Antibody Fv design against peptidyl-prolyl cis-trans isomerase C

The starting design is an antibody Fv with no reliably modelled position on its target, peptidyl-prolyl cis-trans isomerase C from an unclassified Candidatus Sumerlaeota organism. All structures and binding outcomes here are computed, not measured.

Target: MANEVHAFHILVPTEAKALELKSSIEKDGEKFARVAKRNSTCPSSAKGGELGWFSKGQMVPEFETAAFNGEVGKVLGPVKTQFGYHLILVDEVR

Starting design: VH: QVQLTESGPGLVAPSQSLSITCTVSGFSLTSYIIHWVRQPPGKGLEWLVVIWSSGVTGYNSALKSRLSISKDNSKSQVFLKMNSLQTDDTAMYYCARNLPMDYWGQGTTLTVSS VL: DIELTQSPATLSVTPGDSVSLSCRASQSIENNLHWYQQKSHESPRLLIKYASRLESGIPSRFSGSGSGTDFTLSINSVETEDFGMYFCQQGGMFYSTFGGGTKLEIK

Modelled complex:
Amino acid sequence: MANEVHAFHILVPTEAKALELKSSIEKDGEKFARVAKRNSTCPSSAKGGELGWFSKGQMVPEFETAAFNGEVGKVLGPVKTQFGYHLILVDEVR
Amino acid sequence: QVQLTESGPGLVAPSQSLSITCTVSGFSLTSYIIHWVRQPPGKGLEWLVVIWSSGVTGYNSALKSRLSISKDNSKSQVFLKMNSLQTDDTAMYYCARNLPMDYWGQGTTLTVSS
Amino acid sequence: DIELTQSPATLSVTPGDSVSLSCRASQSIENNLHWYQQKSHESPRLLIKYASRLESGIPSRFSGSGSGTDFTLSINSVETEDFGMYFCQQGGMFYSTFGGGTKLEIK
């Protein structure tokens, strides 16, 4: 089990929007970072959605579960939290 | 042994700027979130700002125009700057790790007085 | 912004009493509510995370409950070392707020 993950995310208000963006990344070849800059409602959008490294206990439970249990390199989500709907990309674990 | 230690000027005149440093040990700033929180004498806690391991930041909206946060990962230091100080900025200033905040520094007192 | 309202502002009790402290959020925060204790001249200490999870090293007489907008910290049989301030906190990824605090003092 990884102790830390390096992750990016996109936060949008609706599941429909999250699914649209996921499809644009997975099927149309859009870069996760570009989609984040254009669409994410979080301050991390300015850095292509980059959150950096984090360990367990630093994120709301739904996000943490997806990030630590998800497959590295895959766009995870949509994940519902009190903030809206997240797409998550974990590119490295350690 | 996780530790956070705040250091700052102690006493500052009104209208000047605050610069305080949080020095951390026992963990890496490349993997952890750091917050600044202040507490005026006899009052409650006020969240100020967060910096993520990536350097992305979030600010208390009421104070955003006067605050900035940065860090130097290689020195294990997080920096808080606040401009245009007034006497009601007098407080204990804490840095804290994570959310929920599992480790807190001992705090450093800032007095803003002429 | 999410406001947290703690009540009562002050609670005067005798050691051995059991007490409950309230924190109410202005909108649903699900279970993203944390509780801290602050004794005189000390830094805050995390007690409860995510409404009901007791932090390691915290005595079992402390417990938390609630979800959505209404949250409670309970202390079963208050001890002399429990007197001090108690704060609730909600935490977003990029914004956090504290409640105004409840002072637990000896009657």

Numbering is sequential along each chain. Binder residues are marked VH or VL, and unmarked residues are the target's.

The first variant, VH Y32->N with VH T57->A, is predicted to benefit binding. The Fv now has a defined position, with VH N32 in CDR-H1 hydrogen-bonding to the loop residue Q58 and VH A57 in CDR-H2 grazing P43. Either smaller side chain may help it settle. This becomes the working design.

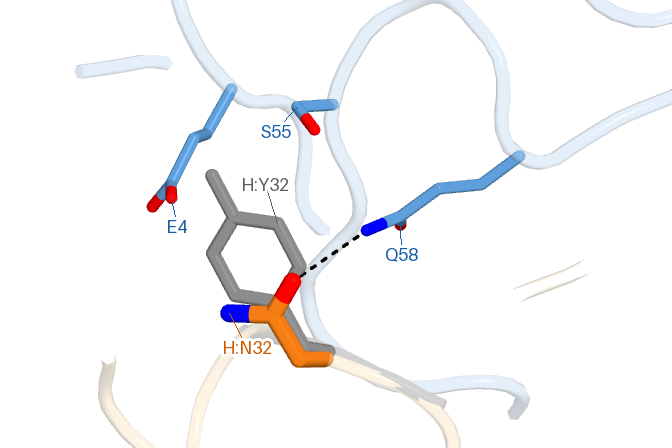
VH Y32->N near E4, S55 and Q58, with the old side chain gray, the new one orange and target residues blue. These views use one predicted model apiece and draw its polar contacts as dashes; the discussion ignores those that don't recur across predictions.

With VH S31->K, VH S54->N, VH N98->I and VL Y50->G, predicted affinity falls sharply. The complex becomes too uncertain to read. The replaced residues hydrogen-bond to E4, Q58 and the backbone of K47, E50, L51 and M59, so several anchors are at risk together.

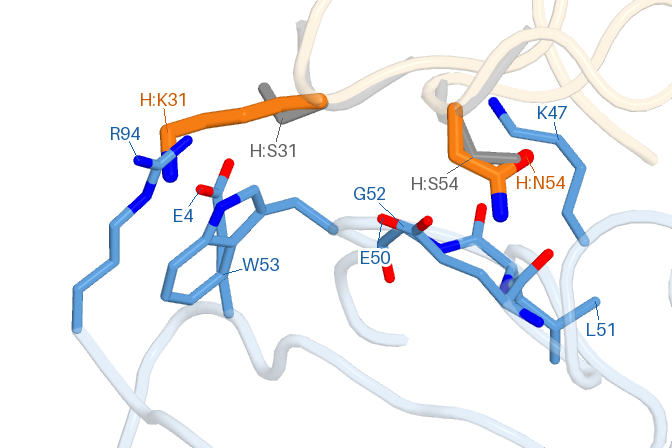
VH S54->N and VH S31->K overlaid on the earlier pose, near E4, K47, E50, L51 and W53.

Introducing VH N98->A and VL N32->S improves modelled binding. In CDR-H3, VH A98 gives up a hydrogen bond to Q58 but still packs against it, while VL S32 in CDR-L1 keeps the bond to Q82 and sheds packing on V60 and Q82. CDR-H1 gains contacts with W53 and Q58, suggesting that shorter side chains let it seat closer. Both are kept.

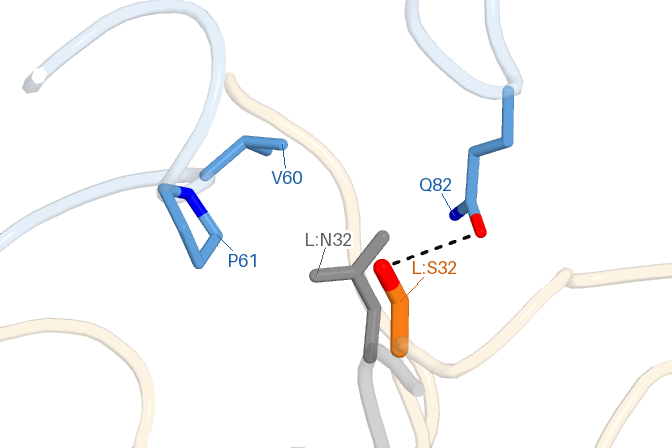
VL N32->S beside V60, P61 and Q82.

Once VH S53->P, VL I29->T, VL Q90->E and VL G91->L are made, the expected grip is far looser, with no dependable placement. The three original VL residues only brush Q82 or F83, but VH S53 hydrogen-bonds to the backbone of L51 and W53 in a target strand. Proline lacks that hydroxyl and is a plausible culprit.

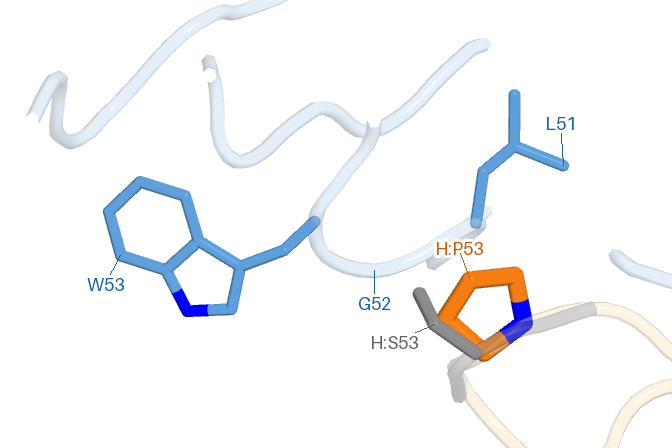
VH S53->P beside L51, G52 and W53.

For VH W52->Y, VH P100->A and VL I29->V, the predicted change in binding is negligible. VH Y52 keeps the tryptophan's contact with L51 and trades M59 for F54. VH position 100 stays off the target, and VL position 29 still skims Q82. Gains along CDR-H1 and CDR-H3 may offset lost packing between VL M93 and F63. The working design stands.

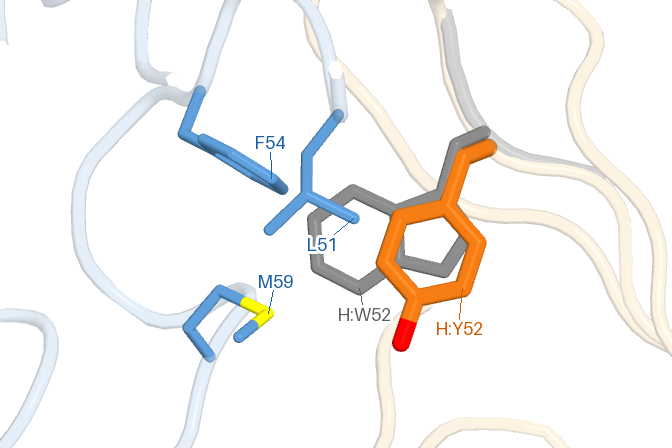
VH W52->Y among L51, F54 and M59.

The set VH S31->Y, VH I33->V, VH S53->R and VH G55->P is predicted to be strongly detrimental. No credible pose remains. The two serines bond to E4 and the L51 and W53 backbone, where bulky replacements may not fit, though trimming VH I33 against Q58 or stiffening CDR-H2 could also matter.

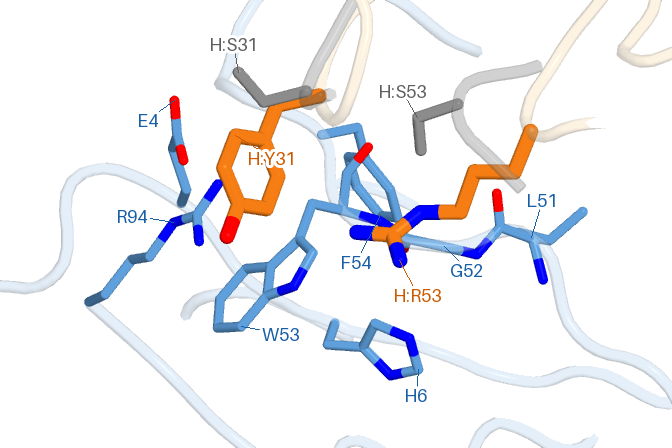
VH S53->R and VH S31->Y overlaid on the earlier pose, near E4, L51, W53 and F54.

Following VL E30->S and VL S52->T, computed affinity is maintained. VL E30 forms a salt bridge with K80 but also lies near the like-charged E62. Serine removes both interactions, which may cancel, and lightly touches Q82. VL position 52 has no lasting contact either way. Neither substitution is adopted here.

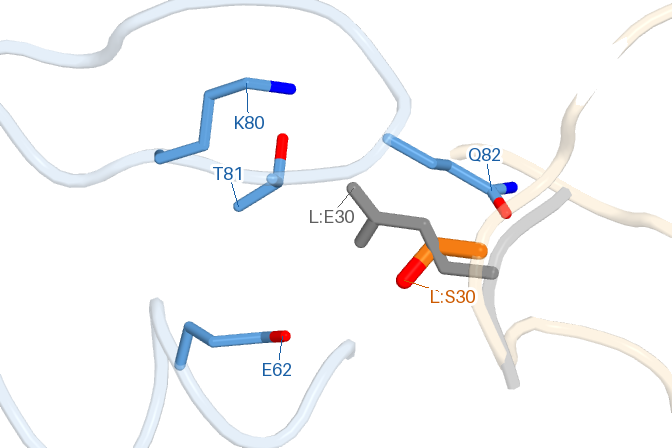
VL E30->S near E62, K80 and Q82.

Combining VH W52->Y, VH G55->D and VL E30->S improves predicted binding. VH Y52 packs on L51 and M59 as tryptophan does, VL S30 again drops both charge interactions, and VL F94 gains packing on S44. VH D55 could complement the positive K47, but only grazes it. The other two substitutions have appeared in neutral variants, which points to the aspartate or the combination. All three carry forward.

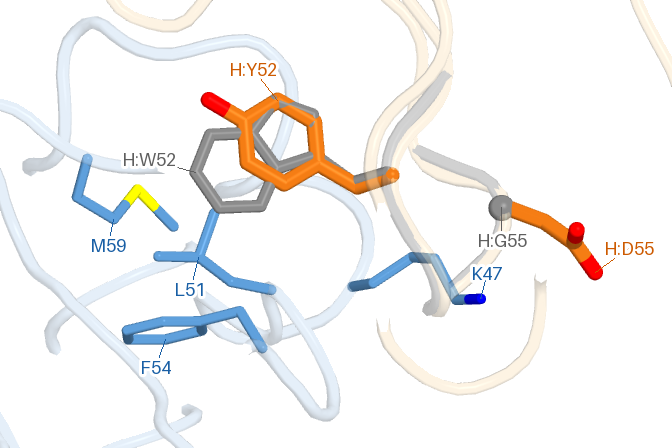
VH W52->Y and VH G55->D near K47, L51, F54 and M59.

After VH Y52->P and VL S32->L, the Fv is expected to hold the target much more loosely. Its placement is unresolved. Proline removes the aromatic ring covering L51 and M59, and leucine cannot make the serine's hydrogen bond to Q82. Either loss could contribute.

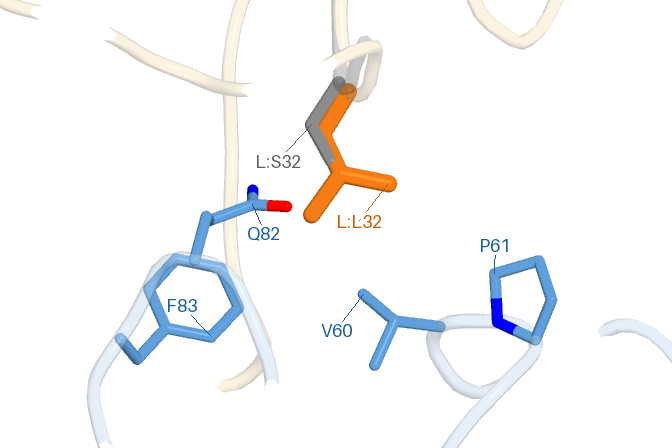
VL S32->L overlaid on the earlier pose, near V60, P61, Q82 and F83.

With VH S31->E, VH N32->H, VH S54->E and VH V56->Y, the computed change is a large decrease in binding, and the pose dissolves. The glutamates would bring negative charge close to E4 and E50, where serines make hydrogen bonds. Tyrosine may crowd the valine's spot against P43, S44 and K47, and histidine may disturb the bond to Q58.

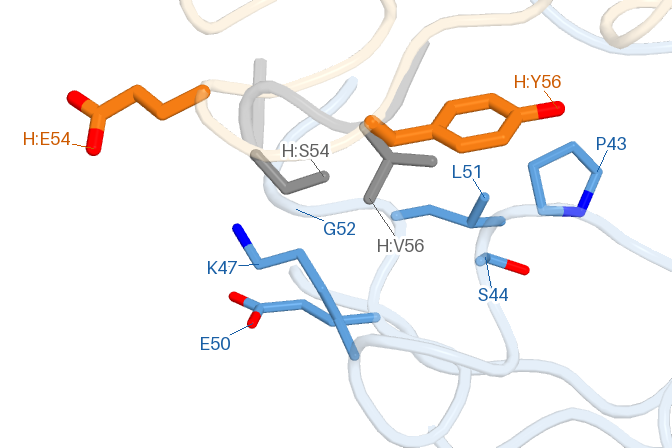
VH V56->Y and VH S54->E overlaid on the earlier pose, near P43, S44, K47, E50 and L51.

Together, VH I34->M, VH A98->V, VL N31->K and VL R53->T are predicted to be strongly beneficial. Only VH V98 steadily touches the target, packing on Q58 as alanine does, perhaps more fully. VL T53 gives up a faint contact with P61, and packing of VH N32 on Q58 and VL F94 on S44 is lost. The contacts do not explain so large a gain. All four enter the working design.

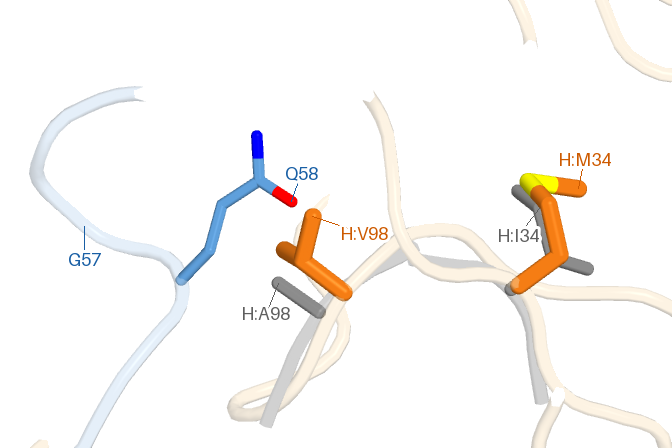
VH A98->V and VH I34->M, with G57 and Q58.

Following VH T30->I and VL G91->Y, modelled affinity decreases. VH position 30 still just reaches W53 and R94. The tyrosine in CDR-L3 adds only a glancing contact with Q58, yet VH L99 and VH P100 take over packing there from VH V98, and VL M93 leaves L51. The added bulk may be displacing its neighbours.

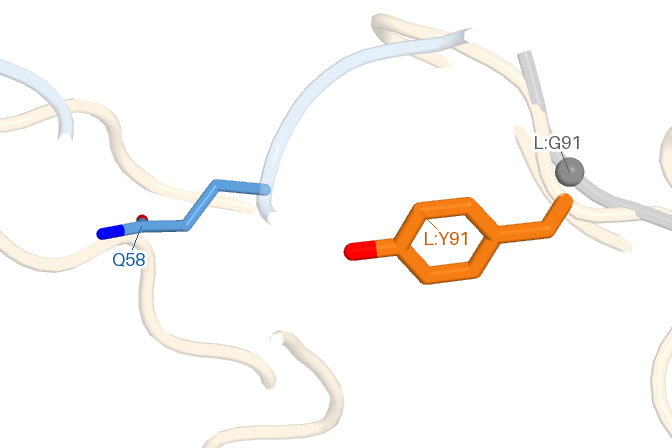
VL G91->Y beside Q58.

Introducing VH I33->R, VL Y50->N and VL F94->L severely impairs predicted binding, leaving no trustworthy pose. Each alters a packing contact: VH I33 on Q58 and M59, VL Y50 in CDR-L2 on P61, and VL F94 on C42, P43 and L51. A charged side chain and two lost rings probably suit these largely nonpolar surfaces poorly.

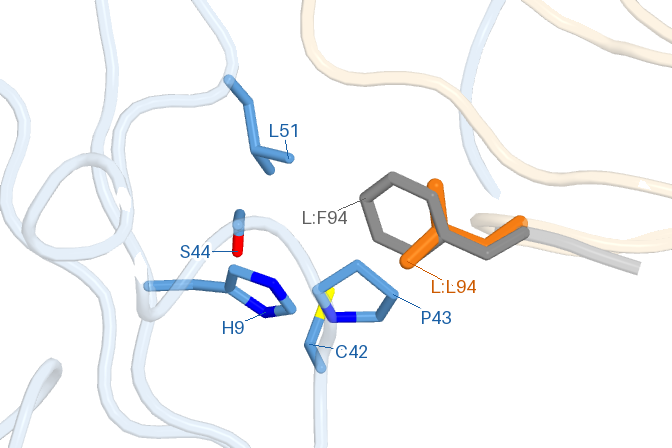
VL F94->L near H9, C42, P43, S44 and L51.

Once VH Y52->H and VH A57->I are made, the predicted hold is far weaker. The smaller, more polar histidine hardly reaches L51 and M59, while isoleucine gains nothing at P43. VH S54 loses its backbone-to-backbone bond with L51, and VL M93 loses F83. The large ring may support both contacts, although the isoleucine could share responsibility.

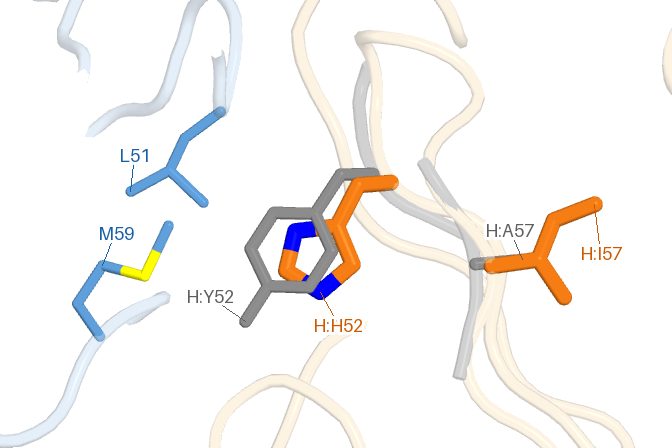
VH Y52->H and VH A57->I, with L51 and M59.

For VL S32->F with VL M93->L, the prediction is a decrease in binding. Phenylalanine exchanges the Q82 hydrogen bond for packing on V60, E62 and Q82. Leucine touches M59 and H86 instead of the methionine's H9, L51, F63 and F83, perhaps because a branched chain fits that pocket less well. New contacts elsewhere with Q82 and S44 evidently do not compensate.

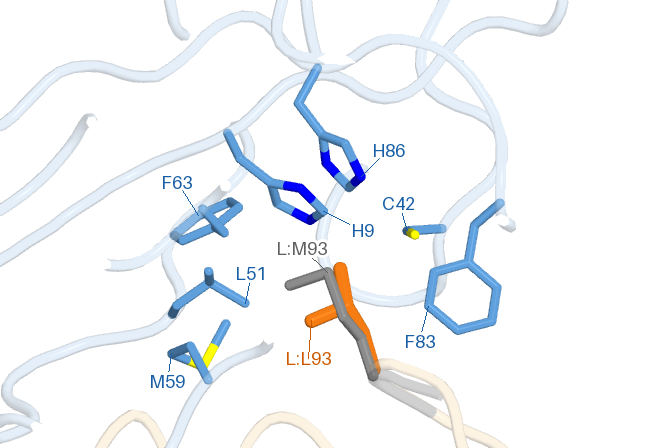
VL M93->L among H9, L51, M59, F63, F83 and H86.

The pair VL M93->S and VL F94->Q is predicted to be highly detrimental. Serine leaves the methionine's pocket and touches only M59, while glutamine keeps C42 but loses P43 and L51. A new hydrogen bond from VL Q90 to Q82 seems a poor exchange for that hydrophobic packing.

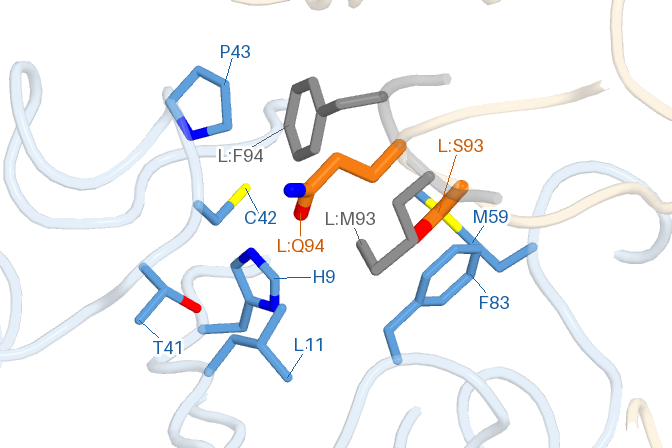
VL F94->Q and VL M93->S near H9, C42, P43, M59 and F83.

The best design overall is the working design completed by the VH I34->M variant. It has a confidently modelled interface and is predicted to bind far better than the start. It carries VH N32, M34, Y52, D55, A57 and V98, and VL S30, K31, S32 and T53.

Final design: VH: QVQLTESGPGLVAPSQSLSITCTVSGFSLTSNIMHWVRQPPGKGLEWLVVIYSSDVAGYNSALKSRLSISKDNSKSQVFLKMNSLQTDDTAMYYCARVLPMDYWGQGTTLTVSS VL: DIELTQSPATLSVTPGDSVSLSCRASQSISKSLHWYQQKSHESPRLLIKYASTLESGIPSRFSGSGSGTDFTLSINSVETEDFGMYFCQQGGMFYSTFGGGTKLEIK

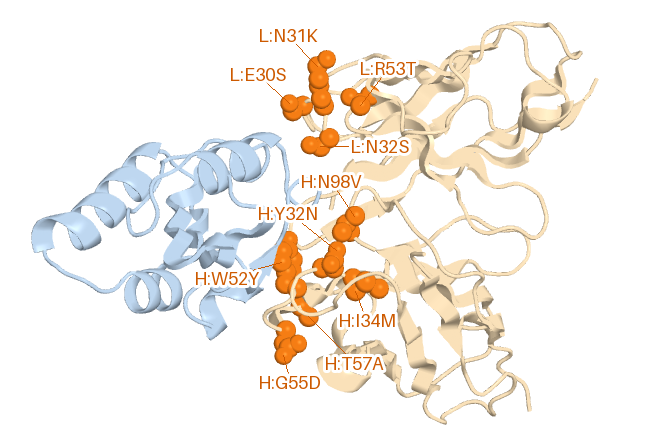
The final complex, with the target pale blue, the binder pale orange and side chains that differ from the start as orange spheres.

The predictions favor a hydrophobic core ringed by small hydrogen-bonding side chains, though grouped substitutions leave individual contributions uncertain. The core uses flexible VL M93 against H9, L51, F63 and F83, aromatic VL F94 against C42, P43 and L51, and a large ring at VH 52 over L51 and M59. VH V56 covers the P43, S44 and K47 patch, and VL Y50 covers P61. Q58 is best served by hydrogen bonds from VH N32 and the VH I33 backbone, with a small nonpolar residue at VH 98. Serines suit VH 31 beside E4, VH 53 and 54 along the E50 to W53 backbone, and VL 32 beside Q82. The modelled outcomes argue against bulk or charge at those serines, proline in CDR-H2, large residues at VL 91, and smaller or more polar replacements for VH Y52, VL M93 and VL F94.